The target is an N-acetyltransferase from Acetobacteraceae.

Target sequence: MTDYCVREISLEDCLPIRQKVLWPSLGIDECRVAHDEDGSHYGVYISERIVGSASVFKVENDFFQIRKFAILPEMQGRGAGSFLLMHILQQIKDISSLRVVLDARLTAIGFYEKHGFMKQGSVFSKKSQKYIRMHKMS

Starting minibinder sequence: MLSEEEIRRQLALFAFDFKAEVDERRADTPEELGEILEDILRRFMELARGNPELAAAYPELERRLLKQIRDILAARSQ

Predicted starting complex, target first:
């Protein structure tokens, strides 16, 4: 069994993962996004090596958005994403009865459906990539 | 009353999305901000298809987004 560990991490610690996975042509500081200063950032580790990250933003009371969910390519399909997502969902559930949304690439819909998310609305495009909003209600 | 709460959540979410998109695109001109405005409003209306109560909130969403645009432009002229 692979021993994953999830930690709440600083914004500074998540930027290299965003850069490598999401925006390899940007500098690390260019990978900041809106709401980062008020966000909760999580890293998934194997041993002491970070292999993925995600950020959780409070839209308003009892309403959260997961953004920038990113797993290093060499670690995709090995359970790190599920471990990270399950940890984040548990953290949100420990606070209250919560609603969570995210924008999923079409290739990731099955992954999120396995964890109880449901599609909402229509497919849309951002910068030539296609997404669908997905939500989970507790 | 449950419908009112869900409408409120969707307005907040789409307003949150607008700010995020502005930052990701580094948008700072009226033309760029207007493009994002139109994209967000289009996505809201697609979500609201078949839900007249949600669709009726479109003017309030537009008002909130236009306020964000005005604030962004005002801050840049300081």
């Amino acid at each position: 069994m692979t021993d994953y560990c999830v930690r709440e991490i600083s914004l500074e610690d998540c930027l290299p993962i965003r850069q490598k996975v999401l925006w390899p042509s940007l500098g690390i500081d260019e990978c900041r996004v809106a709401h980062d200063e008020d966000g909760s950032h999580y890293g998934v580790y194997i041993s002491e090596r970070i292999v993925g990250s995600a950020s959780v933003f409070k839209v308003e009371n009892d309403f959260f958005q997961i953004r920038k969910f990113a797993i290093l390519p060499e670690m995709q399909g090995r359970g790190a994403g599920s471990f990270l997502l399950m940890h984040i969902l548990q953290q949100i559930k420990d606070i209250s009865s919560l609603r969570v949304v995210l924008d999923a690439r079409l290739t990731a819909i099955g992954f999120y459906e396995k964890h109880g998310f449901m599609k909402q609305g229509s497919v849309f495009s951002k910068k030539s990539q296609k997404y669908i909003r997905m939500h989970k209600m507790s | 009353m449950l419908s009112e709460e869900e409408i409120r959540r969707q307005l907040a979410l789409f307003a949150f999305d607008f700010k995020a998109e502005v930052d990701e695109r580094r948008a700072d001109t009226p033309e760029e901000l207007g493009e994002i405005l139109e994209d967000i409003l289009r996505r809201f209306m697609e979500l609201a298809r078949g839900n007249p109560e949600l669709a009726a909130a479109y003017p309030e969403l537009e008002r909130r987004l236009l306020k964000q645009i005005r604030d962004i432009l005002a801050a840049r002229s300081q």

All structures and changes in binding described here are computed predictions, and none has been confirmed by measurement.

The first variant, L13Y, replaces a leucine on binder helix 1 that rests against target Val59, Phe63, Val101 and Arg133. It ranks far lower than the starting design, which remains the parent. No reliable complex emerges, probably because this largely nonpolar patch cannot accommodate a bulkier ring with a hydroxyl.

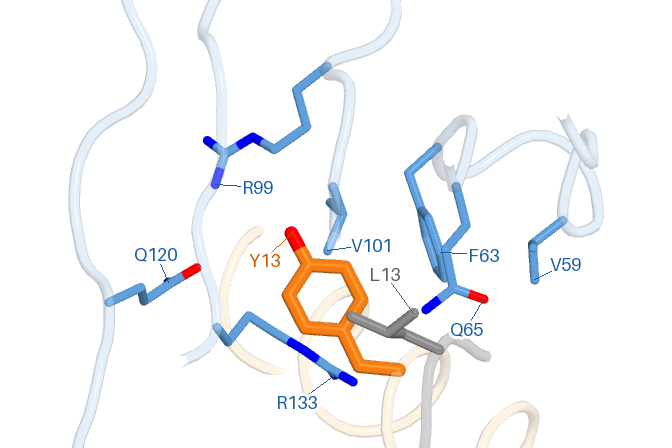
L13Y near target Val59, Phe63, Val101 and Arg133, with the old side chain gray, the new one orange and target residues blue. These views use one predicted model apiece and draw its polar contacts as dashes; only those that persist from model to model count as bonds in the text.

R8F+E46K alters binder Arg8, which forms a salt bridge with target Glu60, and Glu46 on binder helix 2, which grazes target Ser122. Predicted affinity is lower. Phe8 only brushes Glu60 and Lys46 stays peripheral, so the lost charge pair is a plausible cause, though neither substitution is tested alone.

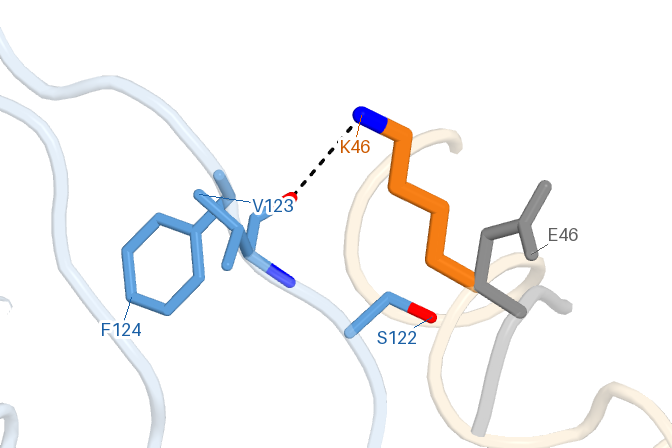
E46K beside target Ser122, Val123 and Phe124.

L13G+L47M removes the side chain lying on the target's Val59 and Phe63 patch and changes a helix 2 leucine that contacts target Gln120. The variant underperforms the parent in silico. Gly13 hardly reaches the patch, while in a shifted pose Met47 adds contacts with target Gly121 and Phe124 and a backbone hydrogen bond to Ser122. These gains apparently cannot replace the packing of Leu13.

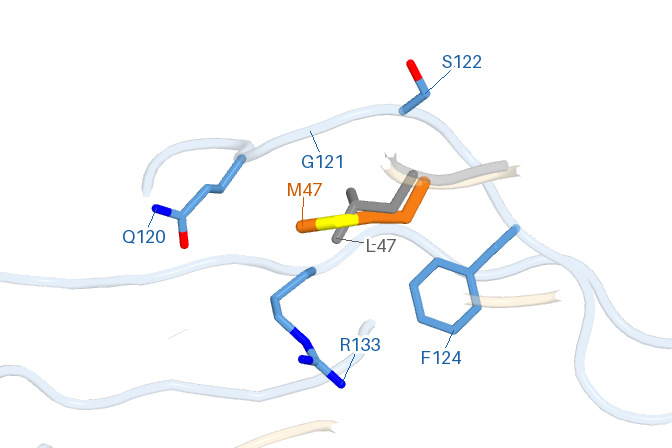
L47M near target Gln120, Ser122 and Phe124, with the old binder laid onto the new pose.

A20N changes a helix 1 alanine that lies just within reach of target Ala34, His35 and Arg67. It is predicted to strengthen binding and becomes the parent. Asn20 lies against Arg67 and hydrogen-bonds to it, and binder Asp23 gains a hydrogen bond to the target Ala34 backbone. The amide probably offers the arginine an acceptor that a methyl group cannot.

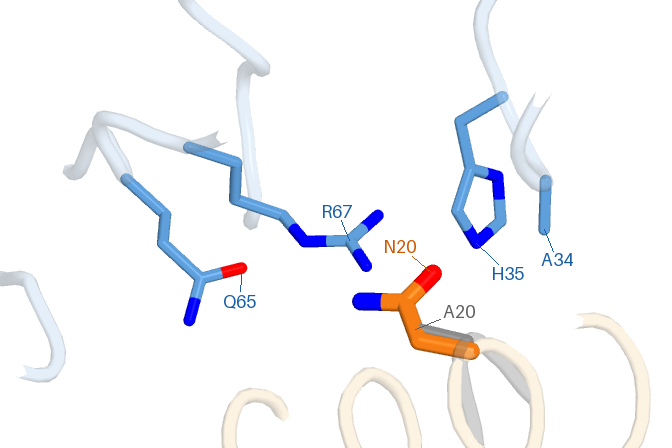
A20N with target Ala34, His35 and Arg67.

N20K+D23P+R26K+L47F replaces both of those hydrogen-bonding residues, along with a loop arginine that skims target Glu30 and the leucine on target Gln120. Predicted affinity is much lower. Lys20 puts a positive charge beside target Arg67, binder Glu24 loses its salt bridge to that arginine, and Pro23 drops the bond to target Ala34. Repulsion and a helix strained by proline may together outweigh the wider contacts of Phe47.

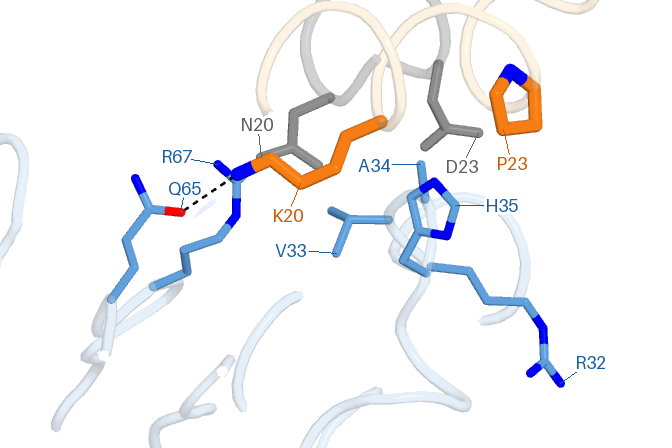
N20K and D23P near target Val33, Ala34 and Arg67.

E24G removes a helix 1 glutamate that touches target Val33 and pairs with Arg67 and Lys68. This variant ranks far lower. Gly24 makes a backbone hydrogen bond to target Lys127, but both salt bridges are gone. The basic patch seems to need a carboxylate, and glycine may also loosen the helix.

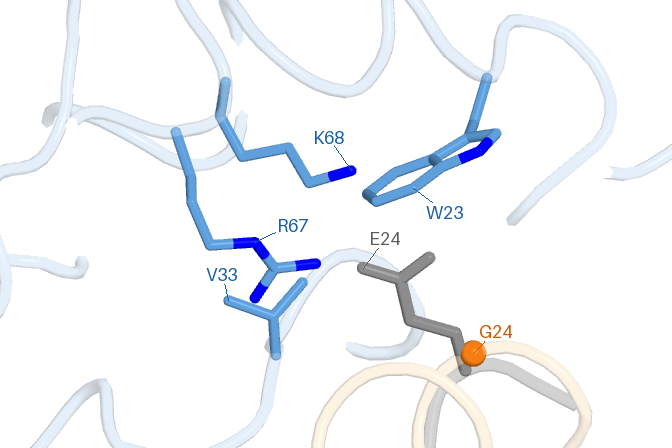
E24G with target Val33, Arg67 and Lys68.

L13N+F14Y+R25E+R43F changes the leucine on the nonpolar patch, a phenylalanine grazing target Arg133, an arginine with no lasting partner, and a helix 2 arginine lying on target Phe124. It is predicted to weaken binding greatly, and the binder cannot be placed with confidence. A polar amide at position 13 is a reasonable suspect, but the four effects cannot be separated.

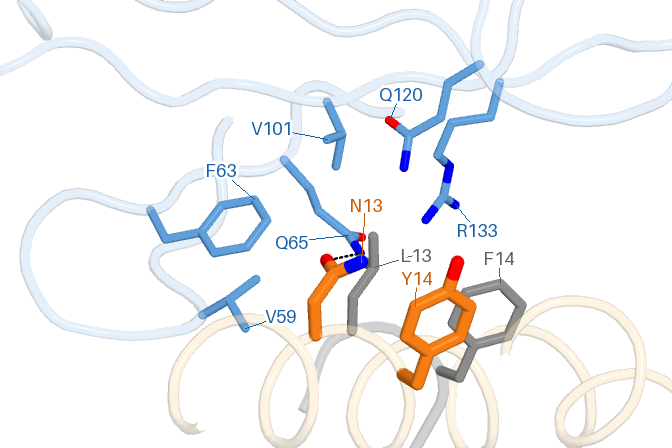
L13N and F14Y near target Val59, Phe63 and Arg133.

In D17E+R43L, the original aspartate pairs with target Arg133 close to Asp103, and the arginine contacts target Phe124. The variant underperforms by a wide margin in silico. Glu17 keeps the salt bridge and bonds to target Gln65, and Leu43 still meets Phe124, but binder Asn20 and Asp23 lose their hydrogen bonds. Either substitution could have nudged helix 1 out of position.

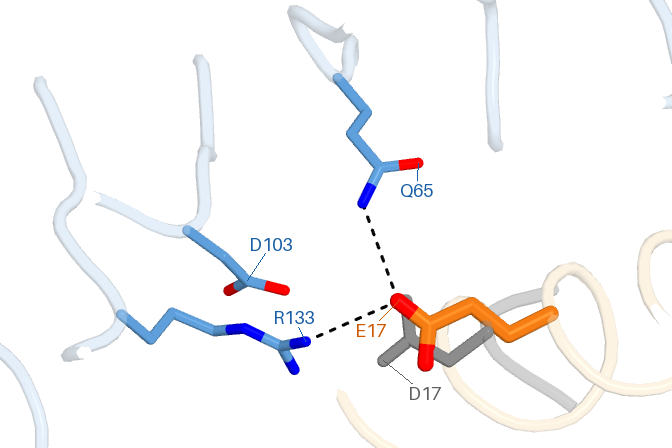
D17E among target Gln65, Asp103 and Arg133.

D23W replaces the aspartate that hydrogen-bonds to the target Ala34 backbone. Predicted affinity is far lower. Trp23 settles instead on target His35, Phe57 and Val59, while binder Arg8 and Arg9 lose contacts with target Glu60 and Arg99, respectively. The large ring appears to find its packing by displacing the binder.

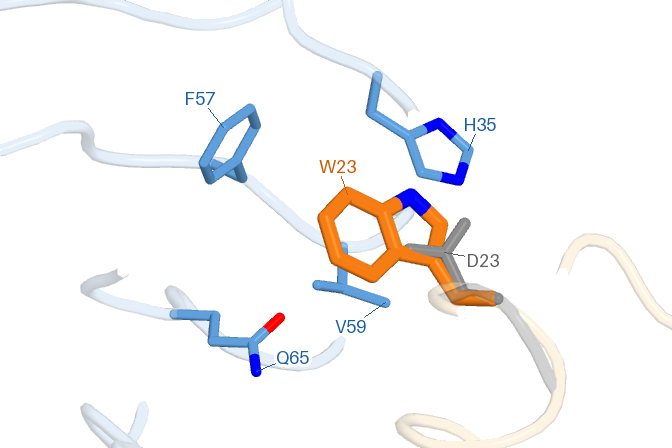
D23W near target His35, Phe57 and Val59, with the old binder laid onto the new pose.

Next comes Q10M+F16Q+R25Q+S77A. Binder Gln10 grazes target Gln120, binder Phe16 covers target His35, Phe57, Val59 and Gln65, and the other two have no stable contact. The variant ranks higher, and all four substitutions carry forward. Met10 now lies against target Phe63, whereas Gln16 and Gln25 make only faint contacts and Ala77 none. The added nonpolar packing may explain the gain, though it is not isolated; the ring at position 16 is dispensable in this combination.

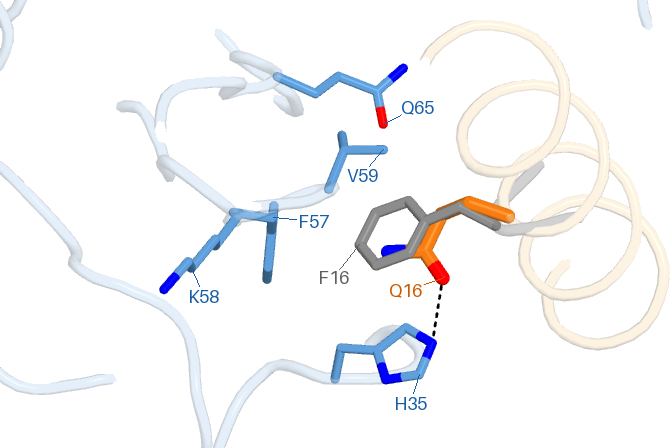
F16Q with target His35, Phe57, Val59 and Gln65.

F14Y+N51S alters a helix 1 residue and a loop residue, neither in steady contact with the target in this parent. It outperforms the parent in silico and takes its place. Tyr14 only brushes target Arg133 and Ser51 has no partner, so the contacts do not explain the gain.

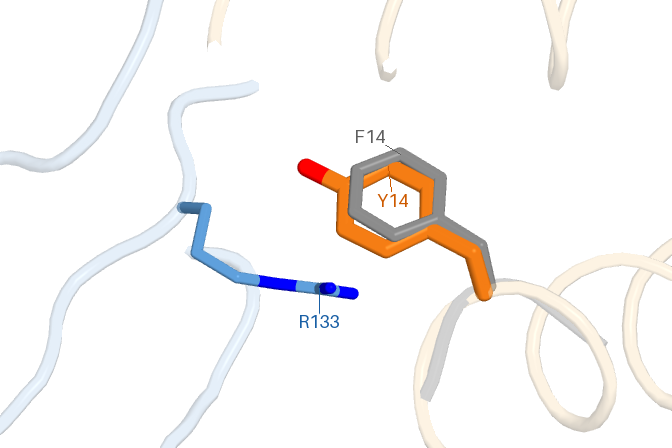
F14Y beside target Arg133.

R43N shortens the helix 2 arginine that lies on target Phe124, near the like charge of target Arg133. Predicted binding weakens sharply. Asn43 scarcely reaches the ring, suggesting that packing by a long side chain matters more here than relief from repulsion.

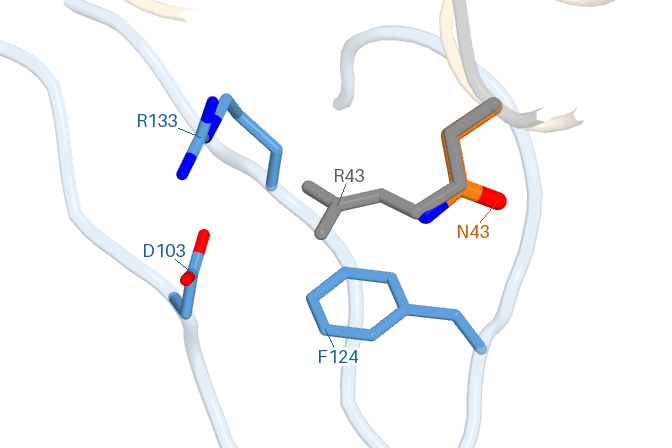
R43N with target Asp103, Phe124 and Arg133.

E21D+E24D shortens two helix 1 glutamates, the first resting on target Lys126 and the second paired with target Arg67 and Lys68. The variant ranks lower. Yet Asp24 keeps both salt bridges, and both aspartates now pair with Lys126. The contacts do not account for the loss; aspartate's poorer fit to a helix might.

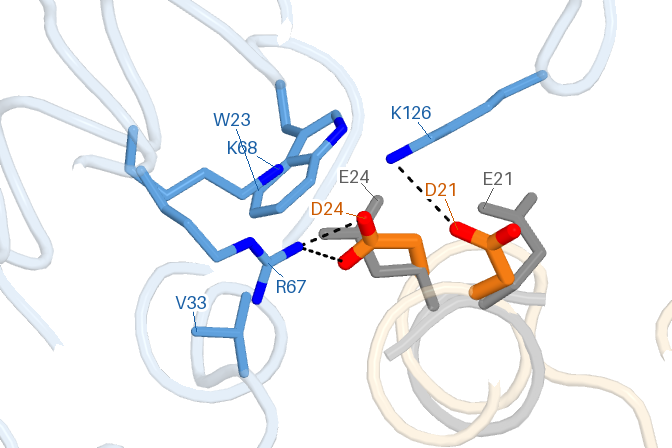
E21D and E24D near target Arg67, Lys68 and Lys126.

M10Q+Y14G+Q25R+R64K replaces the methionine on target Phe63, the tyrosine near target Arg133 and two residues without steady contacts. Predicted affinity is lower. Gln10 gives up Phe63 for a faint touch on target Gln120, and the other three have no partner. This fits a useful role for Met10, although glycine within helix 1 could also be costly.

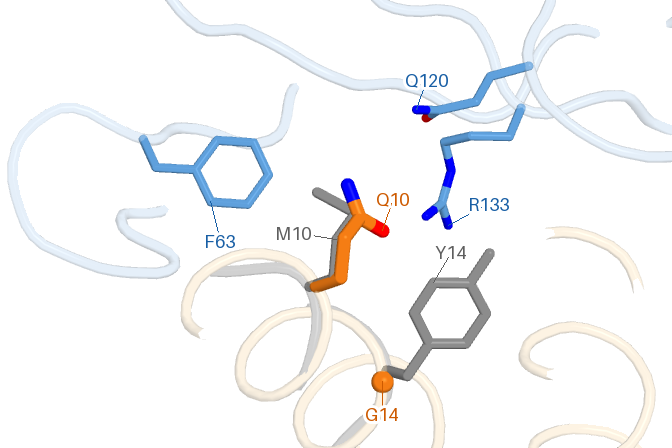
M10Q and Y14G with target Phe63, Gln120 and Arg133.

K19D+E24D changes a lysine that skims target His35 and the glutamate paired with target Arg67 and Lys68. It underperforms in silico. Asp19 gains a hydrogen bond to His35 and Asp24 retains both bridges, while binder Ala12 loses its packing on target Glu60. Both variants containing E24D rank lower, which hints that glutamate's length or helix preference matters, though neither isolates it.

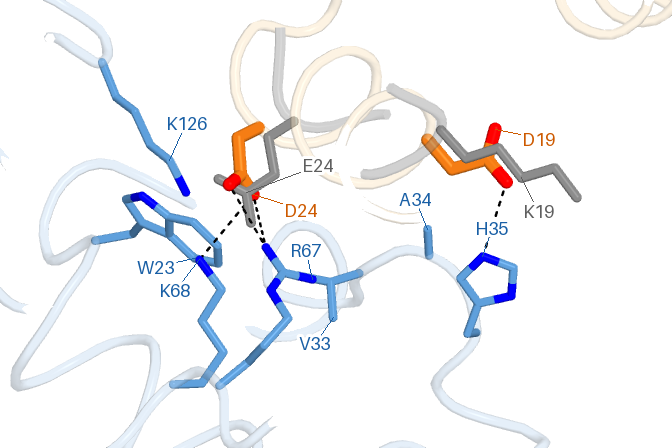
K19D and E24D near target His35, Arg67 and Lys68.

L13G+R26F takes away the leucine on the nonpolar patch and the loop arginine near target Glu30. The variant ranks far lower and yields no dependable complex. Emptying the patch is the likelier cause, since every variant lacking Leu13 falls behind its parent.

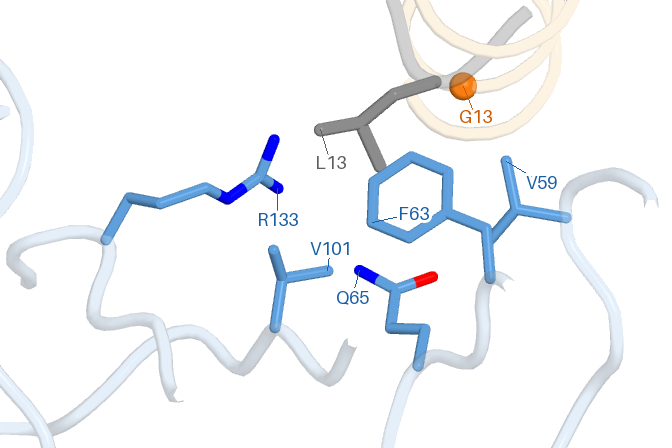
L13G near target Val59, Phe63 and Val101, with the variant laid onto the parent's pose.

R9K+M10L+D23T+E24Q affects both ends of helix 1. Binder Arg9 contacts target Glu60, Phe63 and Arg99, with Met10 sharing Phe63, while binder Asp23 holds target Val33 and Ala34 and Glu24 bridges the basic pair. Predicted affinity is much lower. With no trustworthy placement the cause is uncertain, but losing the charge at position 24 echoes E24G.

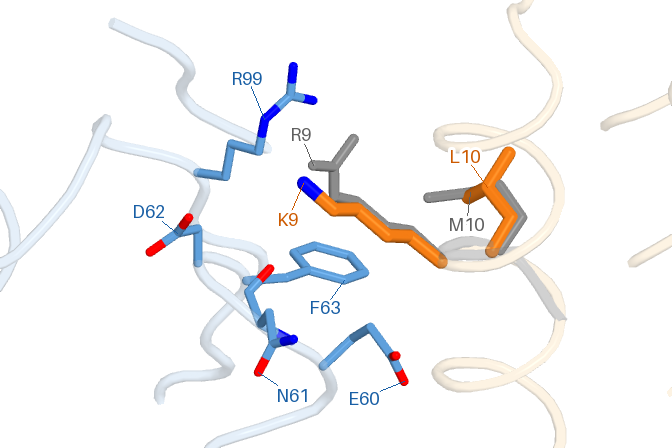
R9K and M10L near target Glu60, Phe63 and Arg99, with the variant laid onto the parent's pose.

E21I+E24A puts nonpolar side chains in place of the glutamates that meet target Lys126, Arg67 and Lys68. It is predicted to weaken binding severely. No reliable bound arrangement is found, plausibly because this basic region is left without its acidic partners.

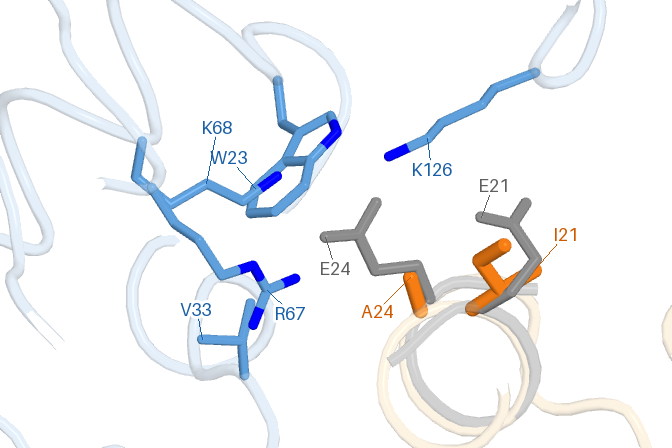
E21I and E24A near target Arg67, Lys68 and Lys126, with the variant laid onto the parent's pose.

The best design is the last parent, Q10M+F14Y+F16Q+A20N+R25Q+N51S+S77A. It ranks far higher than the starting design, and its interface is predicted with confidence.

Final sequence: MLSEEEIRRMLALYAQDFKNEVDEQRADTPEELGEILEDILRRFMELARGSPELAAAYPELERRLLKQIRDILAARAQ

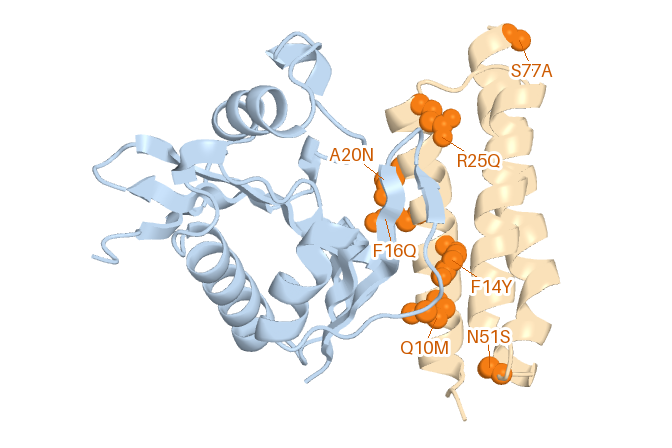
The final complex, with the target pale blue, the binder pale orange and side chains that differ from the start as orange spheres.

The predictions favor a binder whose first helix joins a nonpolar anchor to a set of polar contacts. The anchor is Leu13, seated on target Val59, Phe63, Val101 and Arg133 and probably helped by Met10 on Phe63. Farther along, binder position 20 favors a hydrogen-bond acceptor such as asparagine for target Arg67, position 23 an aspartate for the target Ala34 backbone, and position 24 a glutamate for target Arg67 and Lys68. On helix 2, the long side chain of Arg43 is preferred against target Phe124. Binder Glu6 and Asp17 keep salt bridges with target Arg99 and Arg133, respectively, though neither is tested alone.

The predictions disfavor a bulky ring at position 13 or 23, removal of the acid at 24, and a short side chain at 43. Combined variants argue less directly against glycine or asparagine at 13, a positive charge at 20, proline at 23 and aspartate at 24. Added contacts alone are a poor guide, since several variants gain packing or salt bridges and still rank lower.